Interviewer: The target is a HicB-related protein from Enterobacterales, possibly a single domain of it: MSKPSAPNTLEIAGQPAVISYVSELGAFRGKFLGLAGYCDFVSDSIQGLKKEGVISLREYLDDCSAAGIEPYTK

The starting nanobody, numbered sequentially along its chain, is: EVQLQESGGGLVQAGGSLRLSCAASGRTSGIISVGWFRQAPGKEREFVAEIRWSRGNAYYADSVKGRFTISRDNAKNTVYLQMNSLKPEDTAVYYCAAKTREGEDYGYWGQGTQVTVSS

Folding the sequences together gives this model.
Amino acid sequence: MSKPSAPNTLEIAGQPAVISYVSELGAFRGKFLGLAGYCDFVSDSIQGLKKEGVISLREYLDDCSAAGIEPYTK
Amino acid sequence: EVQLQESGGGLVQAGGSLRLSCAASGRTSGIISVGWFRQAPGKEREFVAEIRWSRGNAYYADSVKGRFTISRDNAKNTVYLQMNSLKPEDTAVYYCAAKTREGEDYGYWGQGTQVTVSS
């Protein structure tokens, strides 16, 4: 059985994220993979998406640390 | 455990303006973004606008760009949708919704507020 079409993925701050363009937003969206929680980010450009991704992941990890929650899937 | 409450809907003439509010309460520290969606009778719910919680970046559906503005008041945990140059096609129930770090896309929704634009 073939896998679904592989999404466009980037590694941002050491973490893989799936990238898509969302036409109704007129923007790119990234969603991190391998996290126990949810973390996405949005930008008008791929370059900006990397910047937003770094920020979003940092905030996610800080929130997890403050709450004592494991941030990654097992 | 985020609660959202919309307000500010009503009846307005075409070309008029309304400002919707979305008050967030509960565990708001985990919010990633707040969005506005709308649903007209018999139609699918559609995206209107989104504001990223921490950075305040805003994004809009093409149908509302230049007419609607989403904003946030950090002190009140309140998101606004300023709707200018309203058209009959904007008639819908408007919902605010929140994405949180709890593992779902938009997982929390308000009850909705009716906006009716008469020609």
């Amino acid at each position: 059985m073939s896998k679904p079409s592989a999404p466009n993925t980037l590694e941002i701050a050491g973490q893989p994220a799936v990238i898509s363009y969302v036409s109704e937003l007129g923007a790119f969206r990234g969603k991190f993979l391998g996290l126990a929680g949810y973390c996405d980010f949005v930008s008008d450009s791929i370059q900006g998406l990397k910047k937003e991704g770094v920020i979003s992941l940092r905030e996610y990890l800080d929130d997890c640390s403050a709450a004592g929650i494991e941030p990654y899937t097992k | 455990e985020v609660q959202l409450q919309e307000s500010g809907g009503g009846l307005v003439q075409a070309g008029g303006s309304l400002r919707l509010s979305c008050a967030a309460s509960g565990r708001t520290s985990g919010i990633i973004s707040v969005g506005w969606f709308r649903q007209a009778p018999g139609k699918e719910r559609e995206f209107v606008a989104e504001i990223r919680w921490s950075r305040g970046n805003a994004y809009y559906a093409d149908s509302v760009k230049g007419r609607f503005t989403i904003s946030r008041d950090n002190a009140k945990n309140t998101v606004y949708l300023q709707m200018n140059s309203l058209k009959p096609e904007d008639t819908a129930v408007y919902y605010c919704a929140a994405k949180t770090r709890e593992g779902e896309d938009y997982g929390y929704w308000g009850q909705g507020t009716q906006v009716t634009v008469s020609s």

Designer: All structures and binding effects here are computed predictions, not experimental findings.

Interviewer: Is the binder replacement E50->Q predicted to reduce binding?

Designer: Yes, sharply. E50, in CDR2, only grazes the target's L25 and V42, yet with glutamine no reliable bound arrangement emerges. Those faint contacts don't explain the loss. The starting design remains the running best.

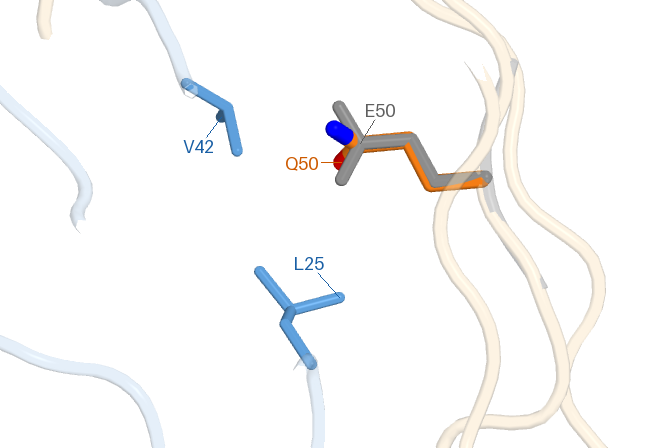
E50->Q overlaid on the earlier pose near target L25 and V42, with the old side chain gray, the new one orange and target residues blue. The close-ups each come from a single predicted structure, whose polar contacts are dashed; the description keeps to bonds found in a majority of the models.

Interviewer: Should S54->H retain, exceed or fall short of the running best's binding?

Designer: It is predicted to exceed it. In CDR2, serine hydrogen-bonds to the target's helical E59, while histidine rests against that residue, probably offering more surface while staying polar. The binder's E50 also settles against target L25. This mutant becomes the running best.

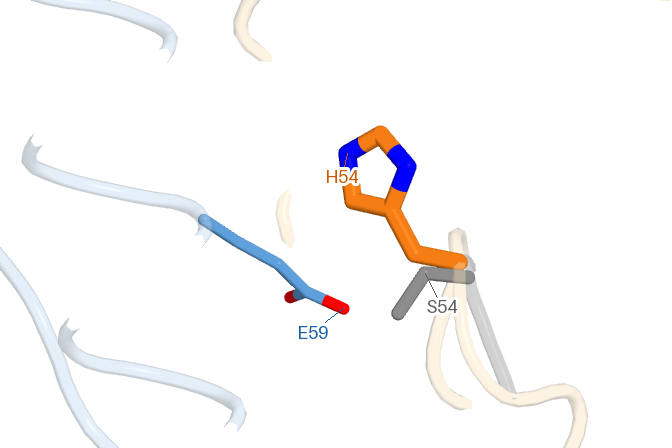
S54->H with target E59.

Interviewer: Does S33->R leave the binder binding better or worse?

Designer: Much worse, by prediction. S33 in CDR1 has no lasting contact. Arginine forms a salt bridge with the target's D40, but the binder's R52 loses its own bridge there and turns to target S56 and E59, while binder H54 loses its packing. The newcomer seems to displace an established partner.

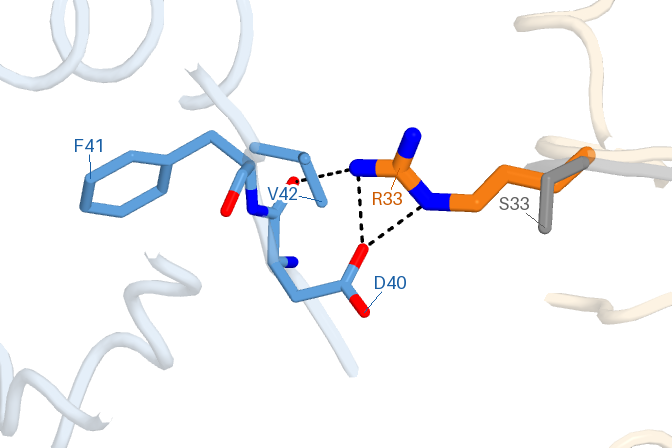
S33->R with target D40, F41 and V42.

Interviewer: With G30->R, would the complex be more or less stable?

Designer: Less stable in the model. Neither residue at this CDR1 position touches the target consistently, so contacts offer no explanation. The loop may need glycine's flexibility.

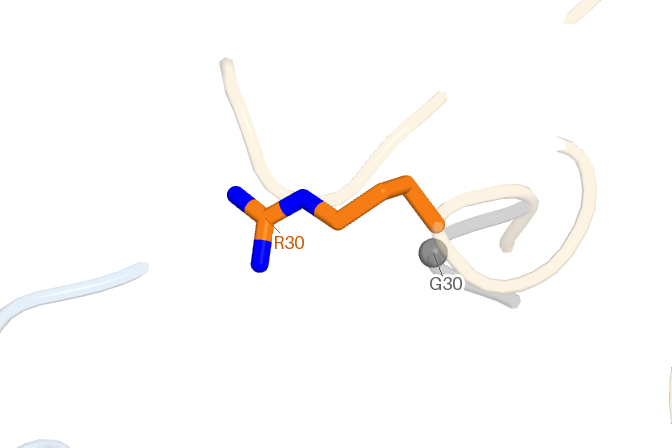
G30->R, with no target residue close enough to show.

Interviewer: Is R101->H likely to harm binding?

Designer: No, it is likely beneficial. Both residues at this CDR3 position make a backbone-to-backbone hydrogen bond with the target's Y38 and lie against its Y60. Arginine's salt bridge to target D63 gives way to a hydrogen bond and close packing, and a further bond to Y38's backbone goes. The binder's R27 now forms a salt bridge with D63 and its S29 a hydrogen bond, so the shorter side chain may let CDR1 share that acid. Although binder Y59 loses a hydrogen bond to target V42, this is the new running best.

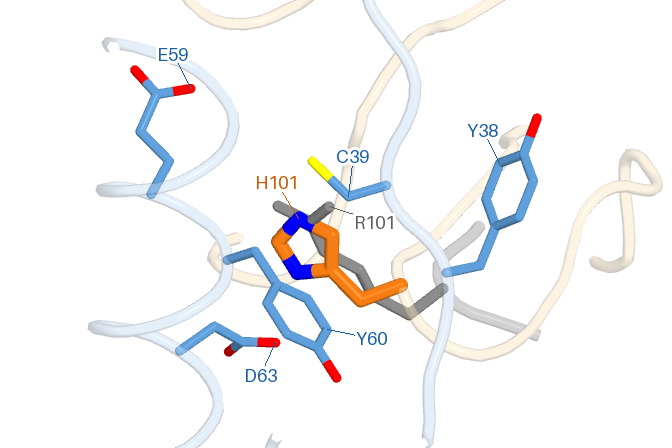
R101->H with target Y38, E59, Y60 and D63.

Interviewer: Is the E102->F mutant expected to keep, gain or lose binding?

Designer: Likely to keep it. The CDR3 glutamate just brushes the target's Y38, whereas phenylalanine lies against its D63, A67 and I69. But the binder's R27 and S29 let go of D63, which may cancel the gain. The running best is unchanged.

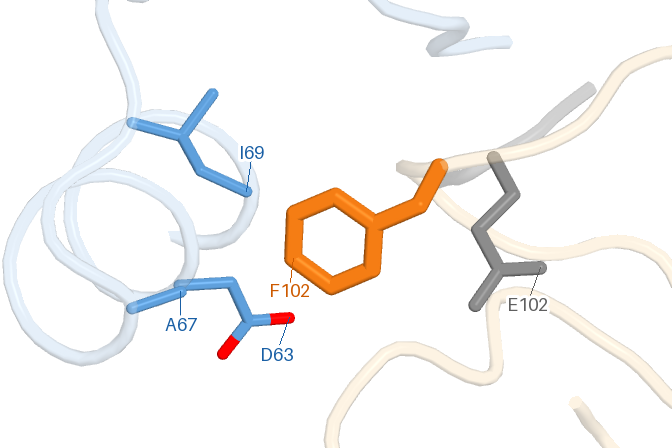
E102->F with target D63, A67 and I69.

Interviewer: Does K99->R reduce predicted binding?

Designer: No, it increases it. Both CDR3 residues form a salt bridge with the target's D40 while sitting near its like-charged R29. Lysine leans on target Y38, but arginine hydrogen-bonds to it, so its broader charged tip plausibly serves both partners. Binder F47 loses touch with target E24. The replacement joins both histidines in the running best.

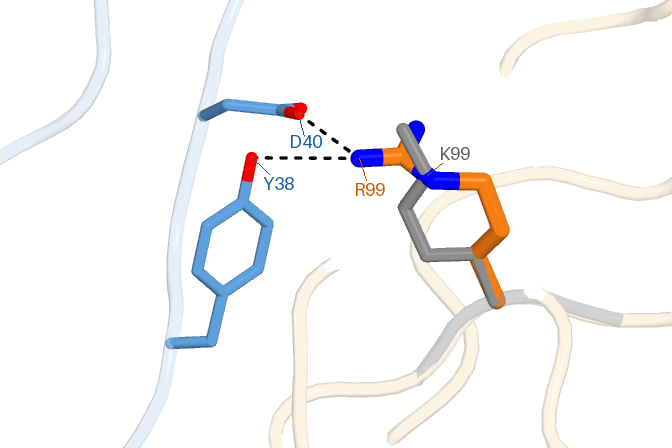
K99->R with target Y38 and D40.

Interviewer: Does H54->Y retain, exceed or fall short of that design's binding?

Designer: It is expected to retain it. In the running best, H54 both touches and hydrogen-bonds to the target's E59. Tyrosine gives up the bond but extends the packing to target I55, apparently an even trade. Histidine stays.

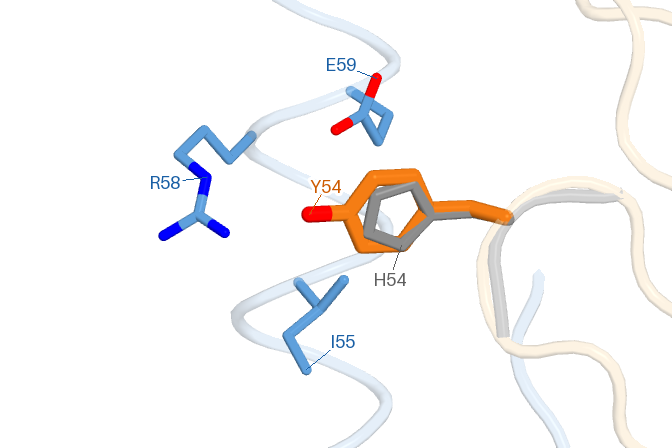
H54->Y with target I55, R58 and E59.

Interviewer: Tell me whether R55->Q makes binding better or worse.

Designer: Neither; predicted binding looks about equal. This CDR2 arginine forms a salt bridge with the target's E52 but lies near its positive K51. Glutamine hydrogen-bonds to target E52 and S56 and keeps the contact with I55. New hydrogen bonds and less repulsion may offset the lost bridge. Arginine stays.

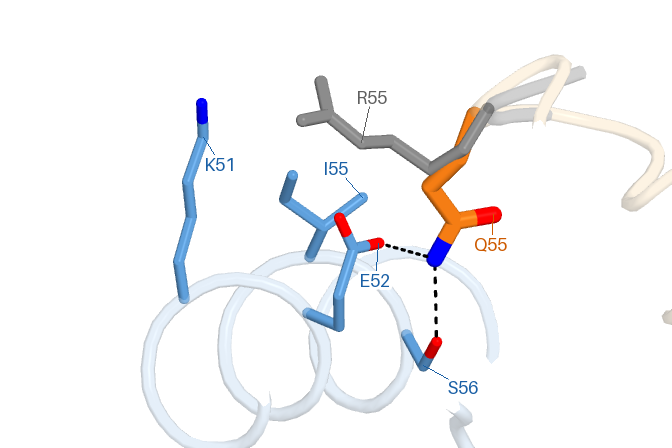
R55->Q with target K51, E52, I55 and S56.

Interviewer: Would R52->E make the complex more or less stable?

Designer: Far less stable, as modelled. R52 in CDR2 binds the target's D40 through both a salt bridge and a backbone hydrogen bond, and touches its V42. Glutamate holds none of these, and D40 probably repels it. Binder R27 and S29 also lose target D63, and new bonds from binder R55 don't compensate.

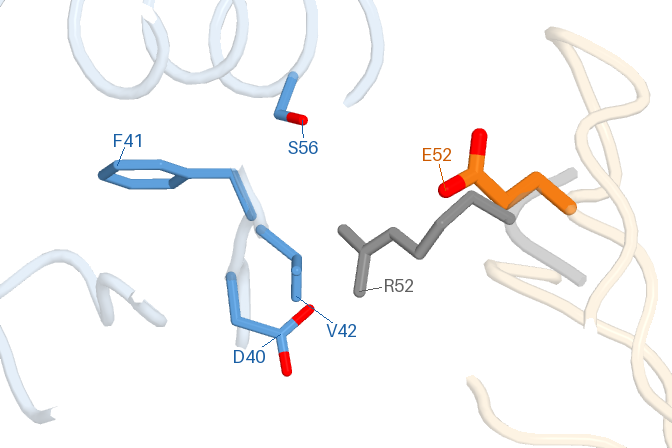
R52->E with target D40, F41, V42 and S56.

Interviewer: Is R27->Y likely to be harmful?

Designer: Yes, likely harmful. The CDR1 salt bridge to the target's D63 is exchanged for contact with its A67. Binder S29 loses D63 too, and binder R52 slips off target V42. A neutral ring seems a poor substitute for charge here.

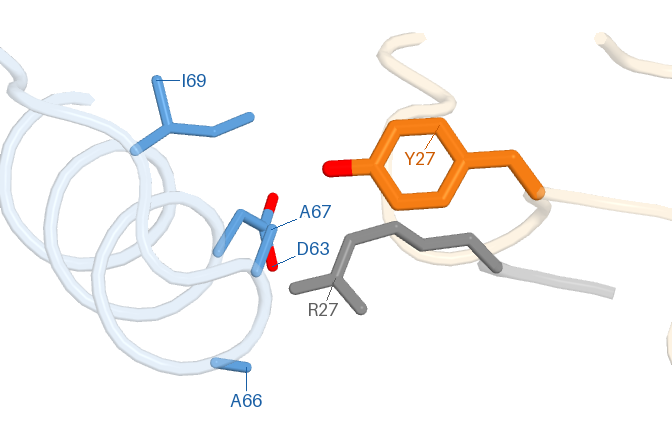
R27->Y with target D63, A66 and A67.

Interviewer: Should the H101->I mutant keep, gain or lose binding?

Designer: It is likely to lose a great deal. Isoleucine preserves the backbone bond to the target's Y38 and the contact with its Y60, but its side chain cannot hydrogen-bond to D63. Binder R27 and S29 leave that acid too, although binder H54 picks it up. Being shorter than arginine is apparently not enough; polarity seems to matter.

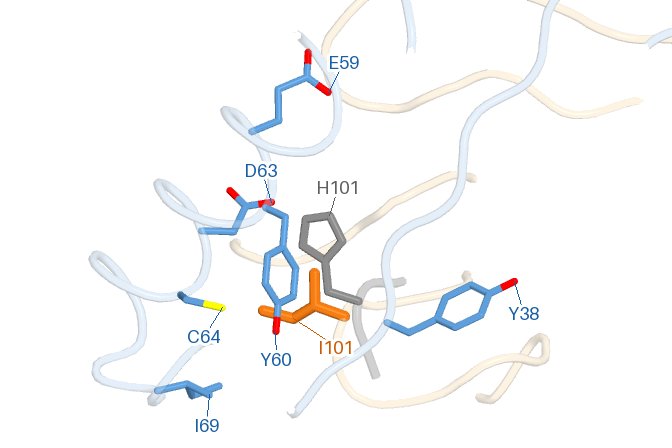
H101->I with target Y38, Y60 and D63.

Interviewer: Does E104->D reduce binding in the model?

Designer: Yes, greatly. This CDR3 glutamate forms salt bridges with the target's strand residues R29 and K31 and rests on its Y38. Aspartate keeps K31 and Y38 but loses R29, presumably for lack of reach. That may also leave the repulsion between target R29 and binder R99 less well offset.

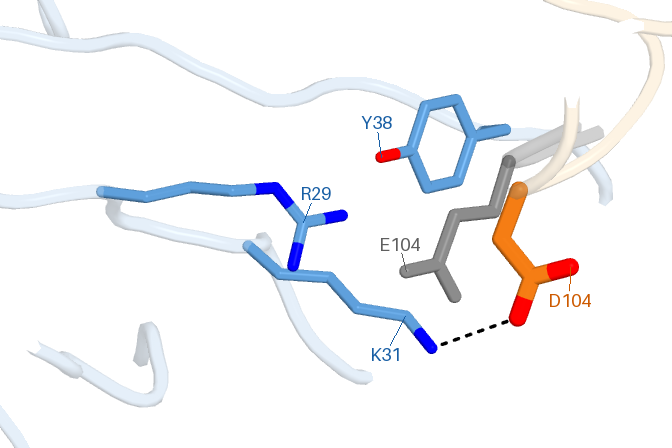
E104->D with target R29, K31 and Y38.

Interviewer: Does T100->L retain, exceed or fall short of the running best's binding?

Designer: It falls far short in the prediction. Threonine has only glancing contact with the target's Y38, yet leucine leaves no dependable docking arrangement. The contacts don't say why; perhaps threonine shapes CDR3 between binder R99 and H101.

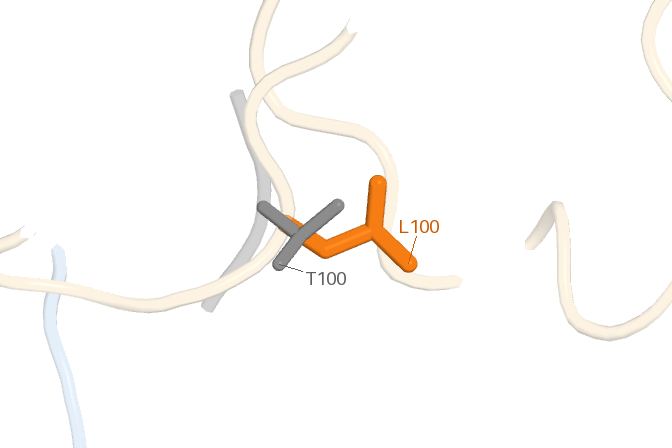
T100->L overlaid on the earlier pose, with no target residue close enough to show.

Interviewer: Is binding better or worse with G103->T?

Designer: Predicted to be much worse. Either CDR3 residue merely skims the target's Y38. With threonine, however, binder I32 and R99 lose their respective packing and hydrogen bond with Y38, and binder E104 loses target R29. Glycine may permit a loop shape that a branched side chain resists.

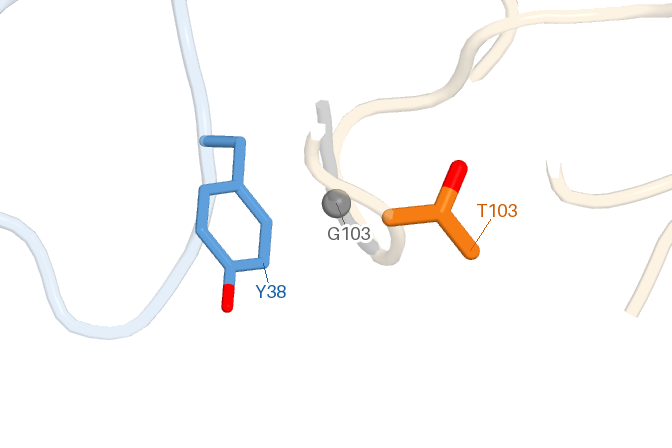
G103->T with target Y38.

Interviewer: If Y59->T went in, would the complex be more or less stable?

Designer: Much less stable, the model suggests. This CDR2 tyrosine covers the target's hydrophobic L25, A27 and V42, while threonine reaches only L25, probably being too small for the patch. Binder R52 also loses V42, and CDR1 releases target D63, despite new polar contacts from binder H54 and R55.

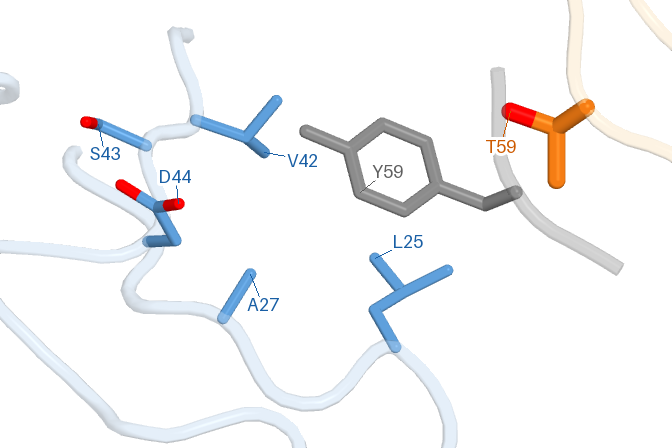
Y59->T with target L25, A27 and V42.

Interviewer: Is R27->G likely to harm binding?

Designer: Yes, it is expected to. Glycine gives up the salt bridge to the target's D63 and makes no lasting contact. Binder S29 again loses D63, and binder R52 loses target V42. With both a ring and no side chain faring worse, arginine's charge looks like the useful feature.

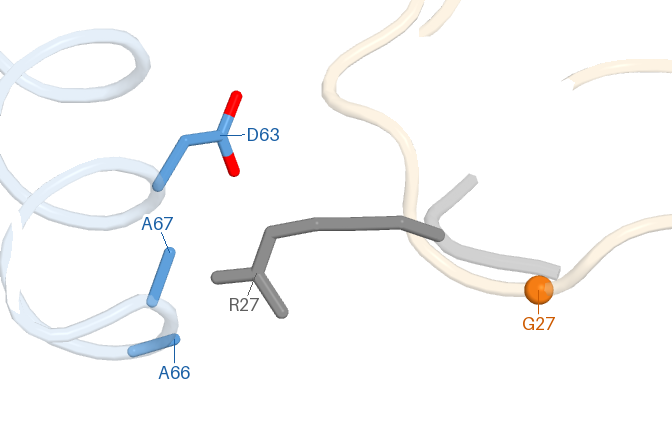
R27->G with target D63, A66 and A67.

Interviewer: Which design comes out best overall?

Designer: The S54->H/K99->R/R101->H mutant, with a confidently modelled interface and far better predicted binding than the start: EVQLQESGGGLVQAGGSLRLSCAASGRTSGIISVGWFRQAPGKEREFVAEIRWHRGNAYYADSVKGRFTISRDNAKNTVYLQMNSLKPEDTAVYYCAARTHEGEDYGYWGQGTQVTVSS

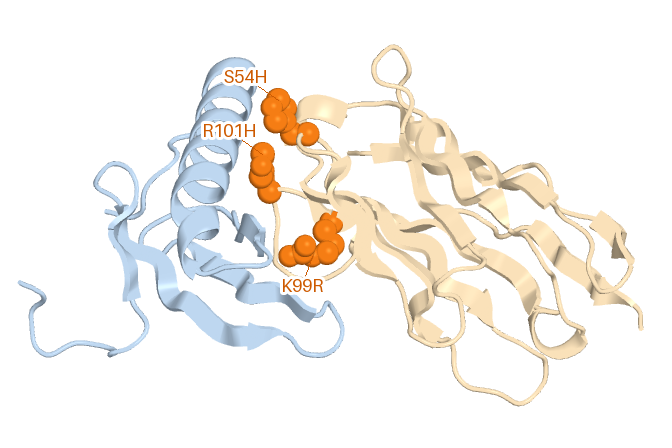
The final complex, with the target pale blue, the binder pale orange and side chains that differ from the start as orange spheres.

Interviewer: What does this target want from a binder?

Designer: The predictions favor arginines at binder positions 52 and 99 for the target's D40, and histidine at 101 with arginine at 27 for its D63. They favor a full-length glutamate at 104 to span target R29 and K31, and a large aromatic side chain at 59 over target L25, A27 and V42. Along the target's helix, binder position 54 suits histidine or tyrosine, and 55 accepts arginine or glutamine.

They disfavor an acid at 52, a competing arginine at 33, a nonpolar side chain at 101 and shortening at 59 or 104. The binder's G30, E50, T100 and G103 are best left alone, since each replacement tried there lowers predicted binding even though they hardly meet the target.